# Reading a nanobody's grip on the RelE toxin, mutation by mutation

The target is RelE from Clostridia, the toxin half of the RelBE toxin-antitoxin system and an enzyme that cuts messenger RNA. The binder is a nanobody, a single antibody domain that meets its target mostly through three loops, CDR1, CDR2 and CDR3. Everything below, structures and effects alike, is a model's likely but unverified prediction, not a measurement.

Target RelE: MYKILPLKKKIEKSIRELPPAYRNKLKDAFQEIETSPYYHPTGKISPFKGNLKHLGWHYDLSDNYRIHYEIDEATKEITITYIGPHPKYK

Starting nanobody: QVQLQESGGGLVQPGGSLRLSCAASGDISSINGMGWYRQSPGKQRELVATIHDNGFTYHVYSVKGRFTISRENAKNAWYLQMNSLKPEDTGVYYCHALLKGRRSSWGQGTQVTVSS

Structure prediction before any mutation:
């Protein structure tokens, strides 16, 4: 069983700034991440690829909003590193 | 569209081995990850192992060390090697593909029965 570590101050601020609809989804999203952080059957979870792979994993709240996280497999601990709008990458 | 076809299931004694295959057809380039799930009678379908297109693999605790997920690049096929099988491994095994655009596809399933 994986466990999300206490959220950093920056992440707590990001949550308060989320639209209410996405804020309401976070409890279920965190539970899904803790239950299965490497694979989601509807495709919400993917690893970062290429030169970004050191960033870990992302969970898609929607087309527009994401959670980024890193996993310490030895301790089964998860660090949330970003919650917010989808970064504009091409 | 992606179609998945499992094969390799069957009846085996405890301690035995089986190799499941998942052959993909259709829009193969859209596949960015694969998982094997299983469903025992009266239970919900559960993840067994996954492999992403970056080569990352994960096996759930109950099968780690006994099962190995793999991919054969030349054949667009994925495998689940199942060793040291136990009665609790009995169930229908499904392959599942993650597709671009957060779409997915399921295979039809193959029965694995581990019994004396």
């Amino acid at each position: 069983m994986y466990k999300i570590l206490p959220l950093k101050k920056k992440i707590e601020k990001s949550i308060r700034e989320l639209p209410p609809a996405y804020r309401n989804k976070l409890k279920d999203a965190f539970q899904e991440i803790e239950t299965s952080p490497y694979y989601h059957p509807t495709g919400k979870i993917s690893p970062f690829k290429g030169n970004l792979k050191h960033l870990g994993w992302h969970y898609d709240l929607s087309d527009n909003y994401r959670i980024h996280y890193e996993i310490d497999e030895a301790t089964k601990e998860i660090t949330i590193t970003y919650i917010g709008p989808h970064p504009k990458y091409k | 569209q992606v179609q998945l076809q499992e094969s390799g299931g069957g009846l085996v004694q405890p301690g035995g081995s089986l190799r499941l295959s998942c052959a993909a057809s259709g829009d193969i380039s859209s596949i960015n990850g694969m998982g094997w799930y299983r469903q025992s009678p009266g239970k919900q379908r559960e993840l067994v192992a996954t492999i992403h297109d970056n080569g990352f693999t994960y096996h759930v605790y109950s099968v780690k060390g006994r099962f190995t997920i793999s991919r054969e690049n030349a054949k667009n096929a994925w495998y689940l090697q199942m060793n040291s099988l136990k009665p609790e491994d009995t169930g229908v095994y499904y392959c599942h593909a993650l597709l671009k655009g957060r779409r997915s596809s399921w295979g039809q399933g193959t029965q694995v029965t581990v019994s004396s």

Residues are numbered sequentially along each chain as shown.

In the modelled complex, the target's Y39 sits at the centre. The binder's Y37, L47, T50, H96 and L98 all lie against it, and the backbones of G35 and H96 hydrogen-bond to it. H96 also reaches the target's P41, and S104 hydrogen-bonds to the backbone of that same P41. On one side, CDR2 covers a second patch: H52 rests on P47 and W57 and hydrogen-bonds to the backbone of Y38, F56 touches Y38 and W57, and Y58 touches Y38. Two salt bridges complete the picture, from the binder's D53 to the target's K49 and from the binder's R102 to the target's D60 and D63.

This design is the first reference. Each mutant is compared with the reference of the moment, and replaces it only if it is predicted to be better.

## Y58L

I need a binder at least as good as the reference. Does the Y58L mutant clear that bar? No, it is predicted to fall far short. In the reference, Y58 in CDR2 lays its aromatic ring against the target's Y38. Leucine is greasy but has neither the ring nor the hydroxyl, and the model can no longer place the mutant on the target with any confidence. The loss of an aromatic partner for Y38 probably contributes. The reference stays as it was.

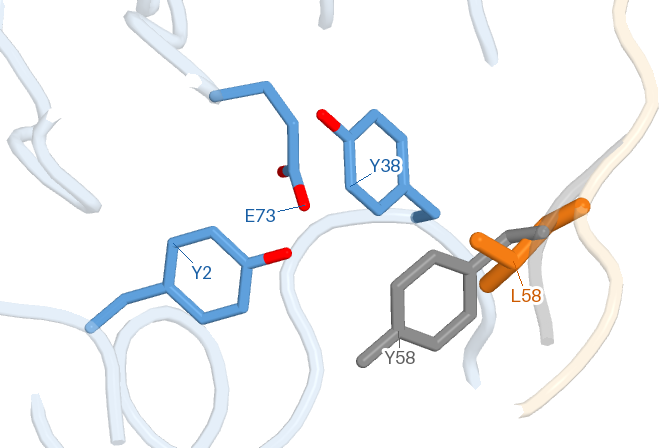
Close-up of Y58L, old side chain in gray and new one in orange, with the target's Y2, Y38 and E73 in blue. Only one of the repeated predictions is pictured each time, with dashes for its possible hydrogen bonds; the text counts only contacts that most of the models share.

## G33R

Would the G33R mutant hurt the binder's grip on the target? Yes, the model expects a much weaker hold. G33 is in CDR1, where it only grazes the target's Y39. Arginine puts a long, charged side chain in place of none at all, and the predicted complex loses its definition. Its bulk, its charge or both may be unwelcome so near Y39. The reference is unchanged.

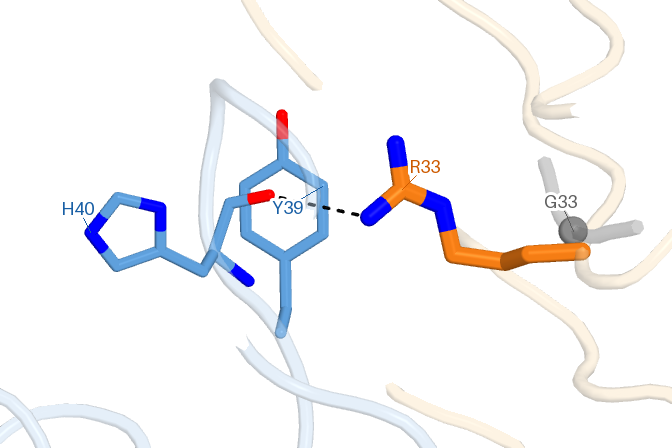
Close-up of G33R, with the target's Y39 and H40.

## L98Y

For binding to the target, is the L98Y mutant an upgrade or a downgrade? A steep downgrade, by prediction. L98 is in CDR3 and rests on the target's Y39. Tyrosine might seem a natural partner for another tyrosine, yet the model finds no dependable placement for this mutant. The larger side chain may simply not fit here. The reference keeps L98.

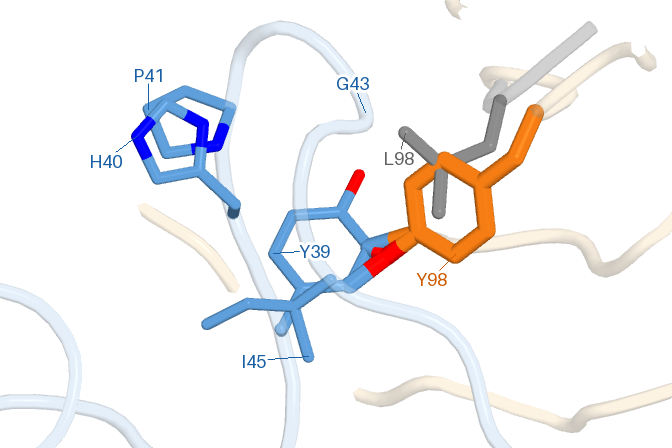
Close-up of L98Y, with the target's Y39, H40, P41, G43 and I45.

## M34V

Does M34V favour binding or disfavour it? It favours it, according to the model, by a clear margin. M34 sits in CDR1 at the edge of the interface, making only slight contact with the target's Y39, and V34 does just the same. The contacts therefore don't explain the gain. The M34V mutant becomes the new reference, and V34 is carried forward.

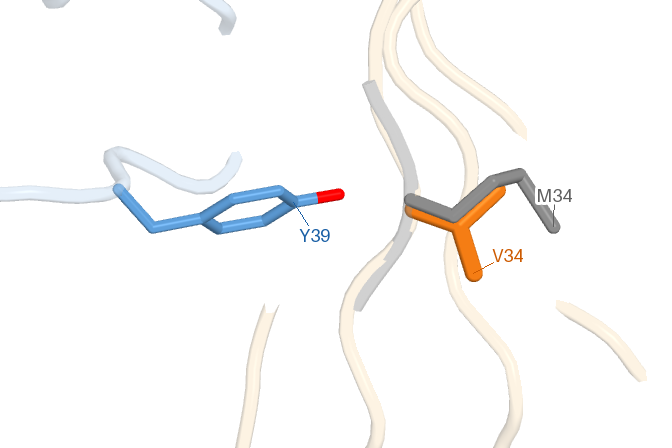
Close-up of M34V, with the target's Y39.

## S104T

Would S104T likely compromise the hold of the binder on the target? Unlikely; the hold is predicted to tighten clearly. S104, late in CDR3, hydrogen-bonds to the backbone of the target's P41. T104 gives up that bond and rests against the target's T42 instead. Threonine is serine with an added methyl group, and the new contact may outweigh the lost bond. T104 joins V34 in the reference.

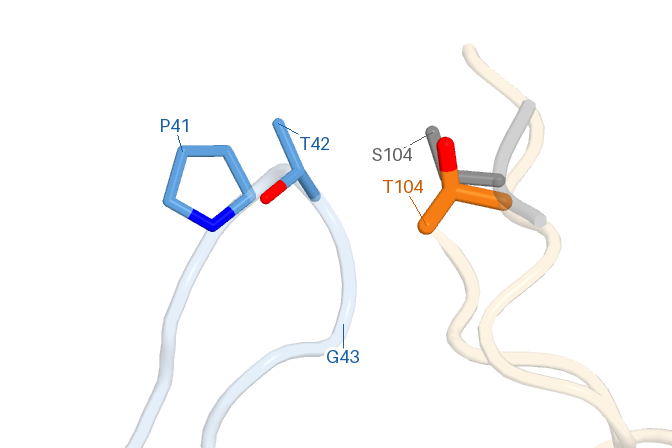
Close-up of S104T, with the target's P41, T42 and G43.

## H52L

Should I prioritize H52L when choosing which binders to make? No, deprioritize it; predicted binding falls sharply. H52 in CDR2 does two jobs in the reference: it covers the target's P47 and W57, and it hydrogen-bonds to the backbone of Y38. L52 still covers P47 and W57 and adds contact with Y39, but a leucine side chain cannot hydrogen-bond. That missing bond is the likeliest cost. Over in CDR3, R102 also loses its contact with G43 and some of its contact with D63. H52 stays in the reference.

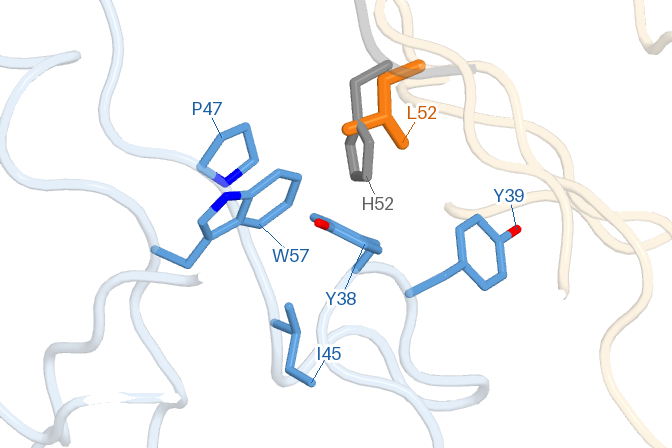
Close-up of H52L, with the target's Y38, Y39, I45, P47 and W57.

## G33W

I need a binder at least as good as the reference. Does the G33W mutant clear that bar? No, it is predicted to fall far short, even though it makes more contacts of its own. Where G33 only skims Y39, W33 covers the target's Y39, P47 and W57. The neighbours pay for it: G35 loses its backbone hydrogen bond to Y39, and H52 loses its bond to the backbone of Y38. The large ring probably displaces contacts that matter more than those it brings. G33 remains.

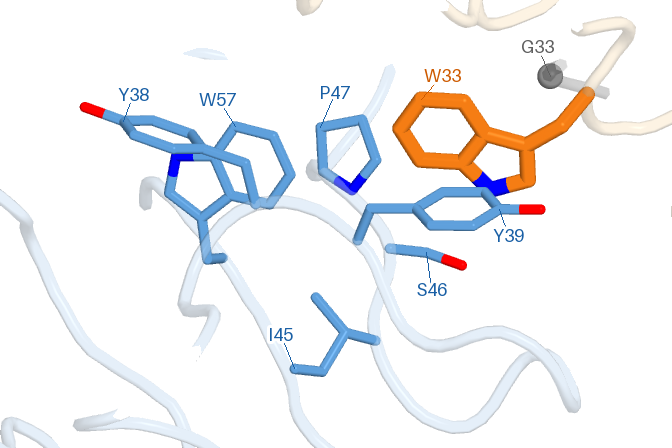
Close-up of G33W, with the target's Y38, Y39, I45, S46, P47 and W57.

## R102Y

Would the R102Y mutant hurt the binder's grip on the target? No, binding is predicted to hold about steady. R102 in CDR3 forms salt bridges with the target's D60 and D63 and also touches G43. Y102 gives up the charge, along with D63 and G43, but hydrogen-bonds to D60 and lies against it. Keeping a polar link to D60 may be what makes up for the lost salt bridges. A tie doesn't displace the reference, so R102 stays.

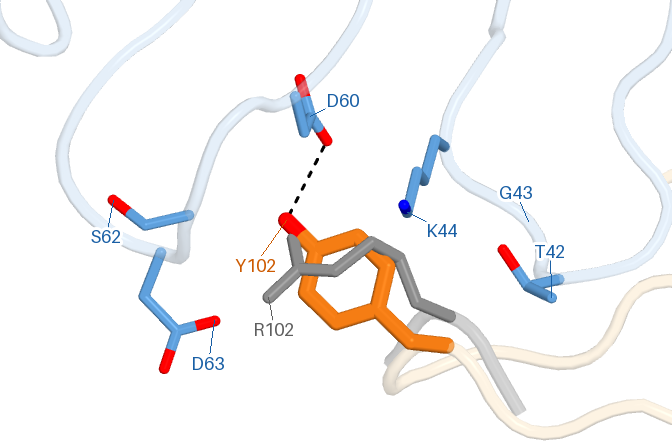
Close-up of R102Y, with the target's T42, G43, K44, D60, S62 and D63.

## G33I, T50G and R102Y

For binding to the target, is the mutant carrying G33I, T50G and R102Y an upgrade or a downgrade? A severe downgrade, by prediction, with no trustworthy placement on the target. I33 puts a bulky, branched side chain beside the target's Y39, while G50 removes the CDR2 side chain that rests on that same tyrosine. R102Y alone is predicted to be roughly neutral, so suspicion falls on the other two, though nothing here separates them. None of the three is kept.

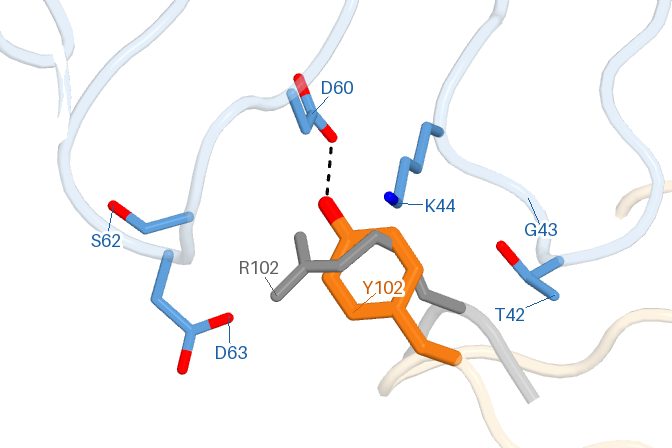
Close-up of R102Y in the mutant that also carries G33I and T50G, with the target's T42, G43, K44, D60, S62 and D63.

## G33S

Does G33S favour binding or disfavour it? It disfavours it, the model suggests, though less drastically than the larger residues tried here. S33 makes the same faint contact with the target's Y39 as G33 does. Elsewhere, L98 gains contact with G43, while Y58 loses Y2 and R102 loses its packing on D60. Serine's polar group may gain nothing beside Y39, but the contacts give no firm reason. G33 stays.

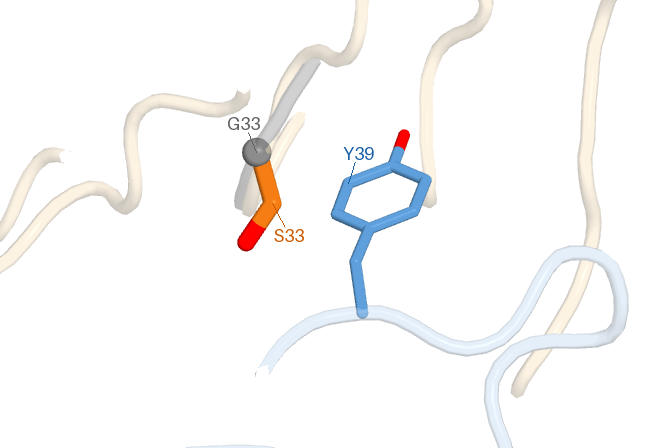
Close-up of G33S, with the target's Y39.

## G35E

Would G35E likely compromise the hold of the binder on the target? Yes, severely, in the model's view. G35 in CDR1 uses its backbone to hydrogen-bond to the target's Y39, at the heart of the interface. Glutamate adds a sizeable, negatively charged side chain at that close meeting point, and the modelled pose becomes unreliable. Lack of room is a plausible reason. The reference keeps its glycine.

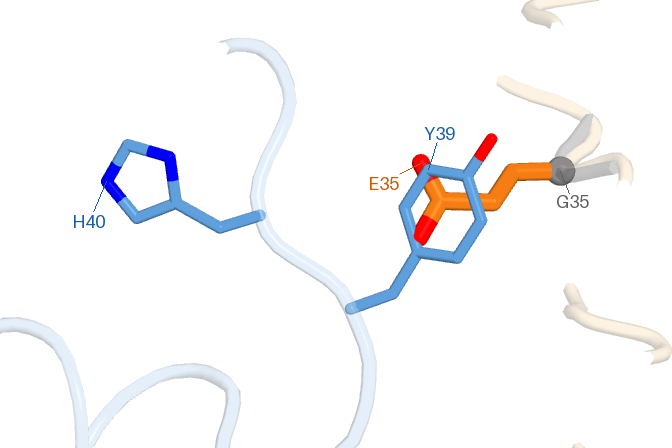
G35E laid onto the earlier design's pose, with the target's Y39 and H40.

## R102L

Should I prioritize R102L when choosing which binders to make? No, deprioritize it; binding is predicted to fall, clearly but not catastrophically. L102 still touches the target's G43 but loses D60 and D63 entirely. Leucine can neither pair with a negative charge nor hydrogen-bond to one, which probably explains why it trails both arginine and tyrosine here. R102 stays.

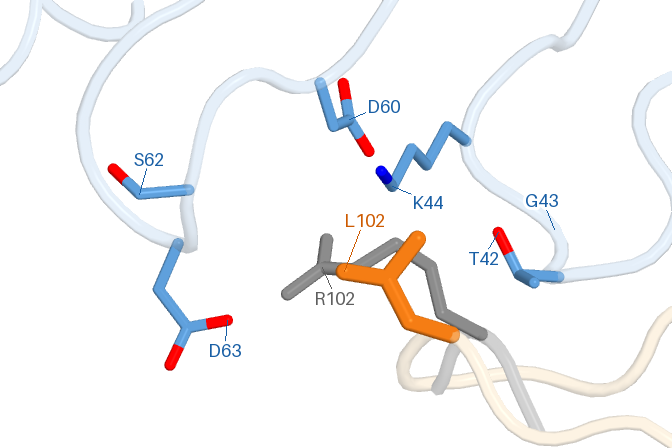
Close-up of R102L, with the target's T42, G43, K44, D60, S62 and D63.

## T50I

I need a binder at least as good as the reference. Does the T50I mutant clear that bar? No, the model puts it far below. T50 in CDR2 rests on the target's Y39. I50 keeps that contact, adds one with Y38, and even coincides with a new hydrogen bond from Y58 to Y2. The listed contacts look no poorer, so they don't account for the drop; isoleucine's extra bulk could be a strain they fail to show. T50 stays.

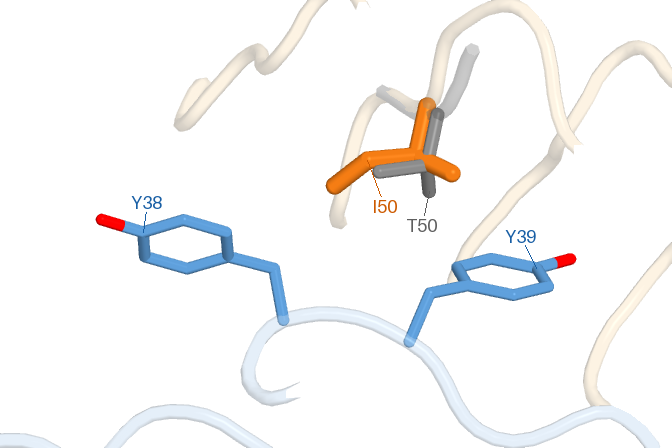
Close-up of T50I, with the target's Y38 and Y39.

## V34K, T50A and L98R

Would the mutant carrying V34K, T50A and L98R hurt the binder's grip on the target? Yes, it is predicted to weaken binding greatly, with the docked arrangement no longer clear. Two of the mutations bring long, positively charged side chains near the target's Y39, and the third trims T50 to alanine. The added charge is a reasonable suspect, but the blame can't be divided among the three. The reference is untouched.

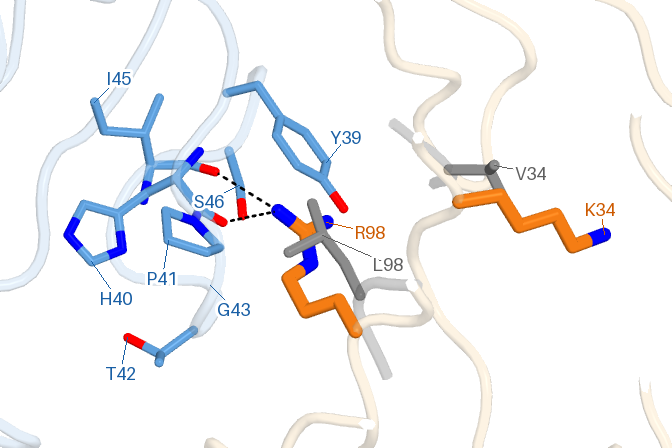
Close-up of L98R and V34K, with the target's Y39, H40, P41, T42, G43, I45 and S46.

## G35I

For binding to the target, is the G35I mutant an upgrade or a downgrade? Another steep downgrade, by prediction, and again without a settled pose. Isoleucine carries no charge, unlike the glutamate tried at this position, yet it fares badly too. That makes size the simpler explanation: there is probably little room for any side chain as large as these where G35 meets the target's Y39. The glycine stays.

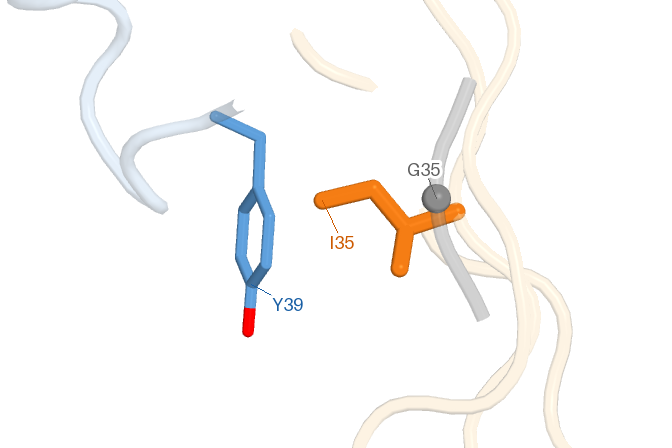
Close-up of G35I, with the target's Y39.

## L98D

Does L98D favour binding or disfavour it? It strongly disfavours it, as modelled. D98 still touches the target's Y39, and its backbone gains a hydrogen bond there. Against that, R102 loses its contact with G43. Swapping a greasy side chain for a negatively charged one is the likely problem, since the charge finds no positive partner on the target. L98 stays.

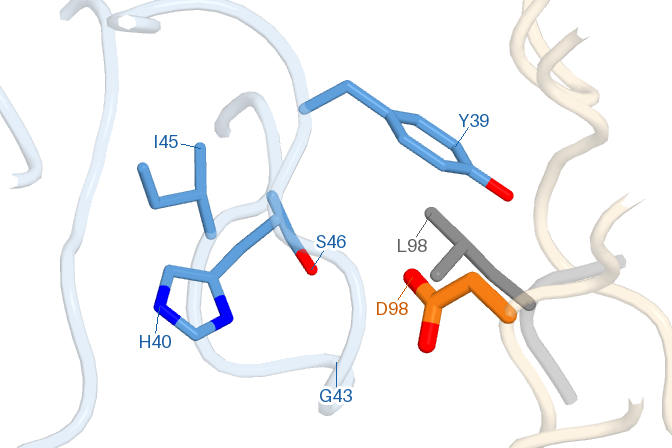
Close-up of L98D, with the target's Y39, H40, G43, I45 and S46.

## I28V, G33A and L98N

Would I28V, G33A and L98N together likely compromise the hold of the binder on the target? Unlikely; the hold is predicted to tighten clearly. A33 now rests on the target's Y39, which G33 only grazed. N98 keeps contact with Y39, adds G43, hydrogen-bonds to Y39 through its backbone and to the backbone of H40 through its side chain. Asparagine is polar but uncharged, which may suit this spot better than aspartate. Residue 28 has no steady contact before or after. The three mutations arrive together, so none can claim the gain alone. All three enter the reference.

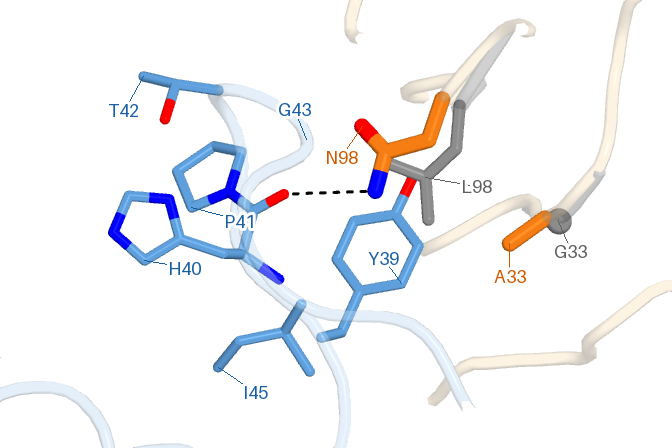
Close-up of L98N and G33A, with the target's Y39, H40, P41, T42, G43 and I45.

## The final design

The last reference is also the best design overall. It carries I28V, G33A, M34V, L98N and S104T, and is predicted to bind far better than the starting nanobody, with moderate confidence in the modelled interface.

Final nanobody: QVQLQESGGGLVQPGGSLRLSCAASGDVSSINAVGWYRQSPGKQRELVATIHDNGFTYHVYSVKGRFTISRENAKNAWYLQMNSLKPEDTGVYYCHANLKGRRTSWGQGTQVTVSS

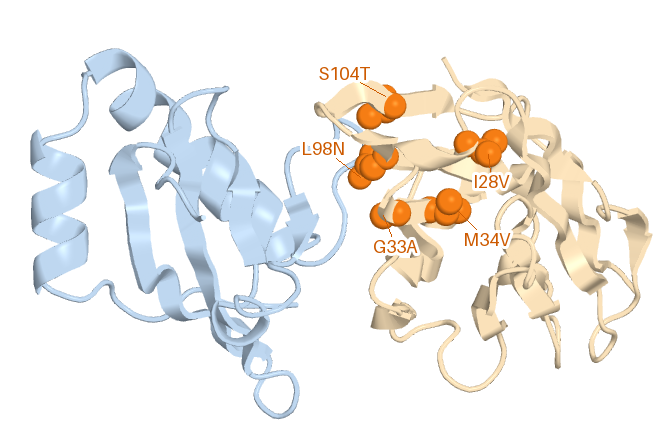
The whole final complex, target in pale blue and binder in pale orange, with the side chains that differ from the start shown as orange spheres.

## What this target wants from a binder

The predictions favour a binder built closely around the target's Y39. Position 35 should stay glycine, since both larger residues tried there are predicted to fail badly. Position 33 seems to want something very small: serine is predicted to cost some binding and tryptophan and arginine far more, while alanine appears only in a winning combination, so its own share is unknown. At position 50, threonine is the safe choice. Isoleucine is predicted to do much worse, and glycine and alanine appear only within failed combinations.

Position 98 rewards care. Tyrosine and aspartate are both predicted to be poor, and arginine belongs to a failed set. Asparagine, uncharged and able to hydrogen-bond to the backbone of H40, looks promising, though it was never tested alone.

Around Y38, P47 and W57, the model favours side chains that offer both a surface and a polar group: histidine at 52, and tyrosine rather than leucine at 58. Facing D60 and D63, position 102 wants a residue that can bond to an acid. Arginine and tyrosine are predicted to be about equal, and leucine worse. At 104, threonine is preferred to serine, and at 34, valine to methionine, for reasons the contacts don't reveal in the second case.

What to avoid, on these predictions, is bulk or charge pushed in beside Y39, and greasy replacements where a hydrogen bond or salt bridge is already in place. A mutation that adds contacts can still lose if it disturbs its neighbours, as G33W suggests.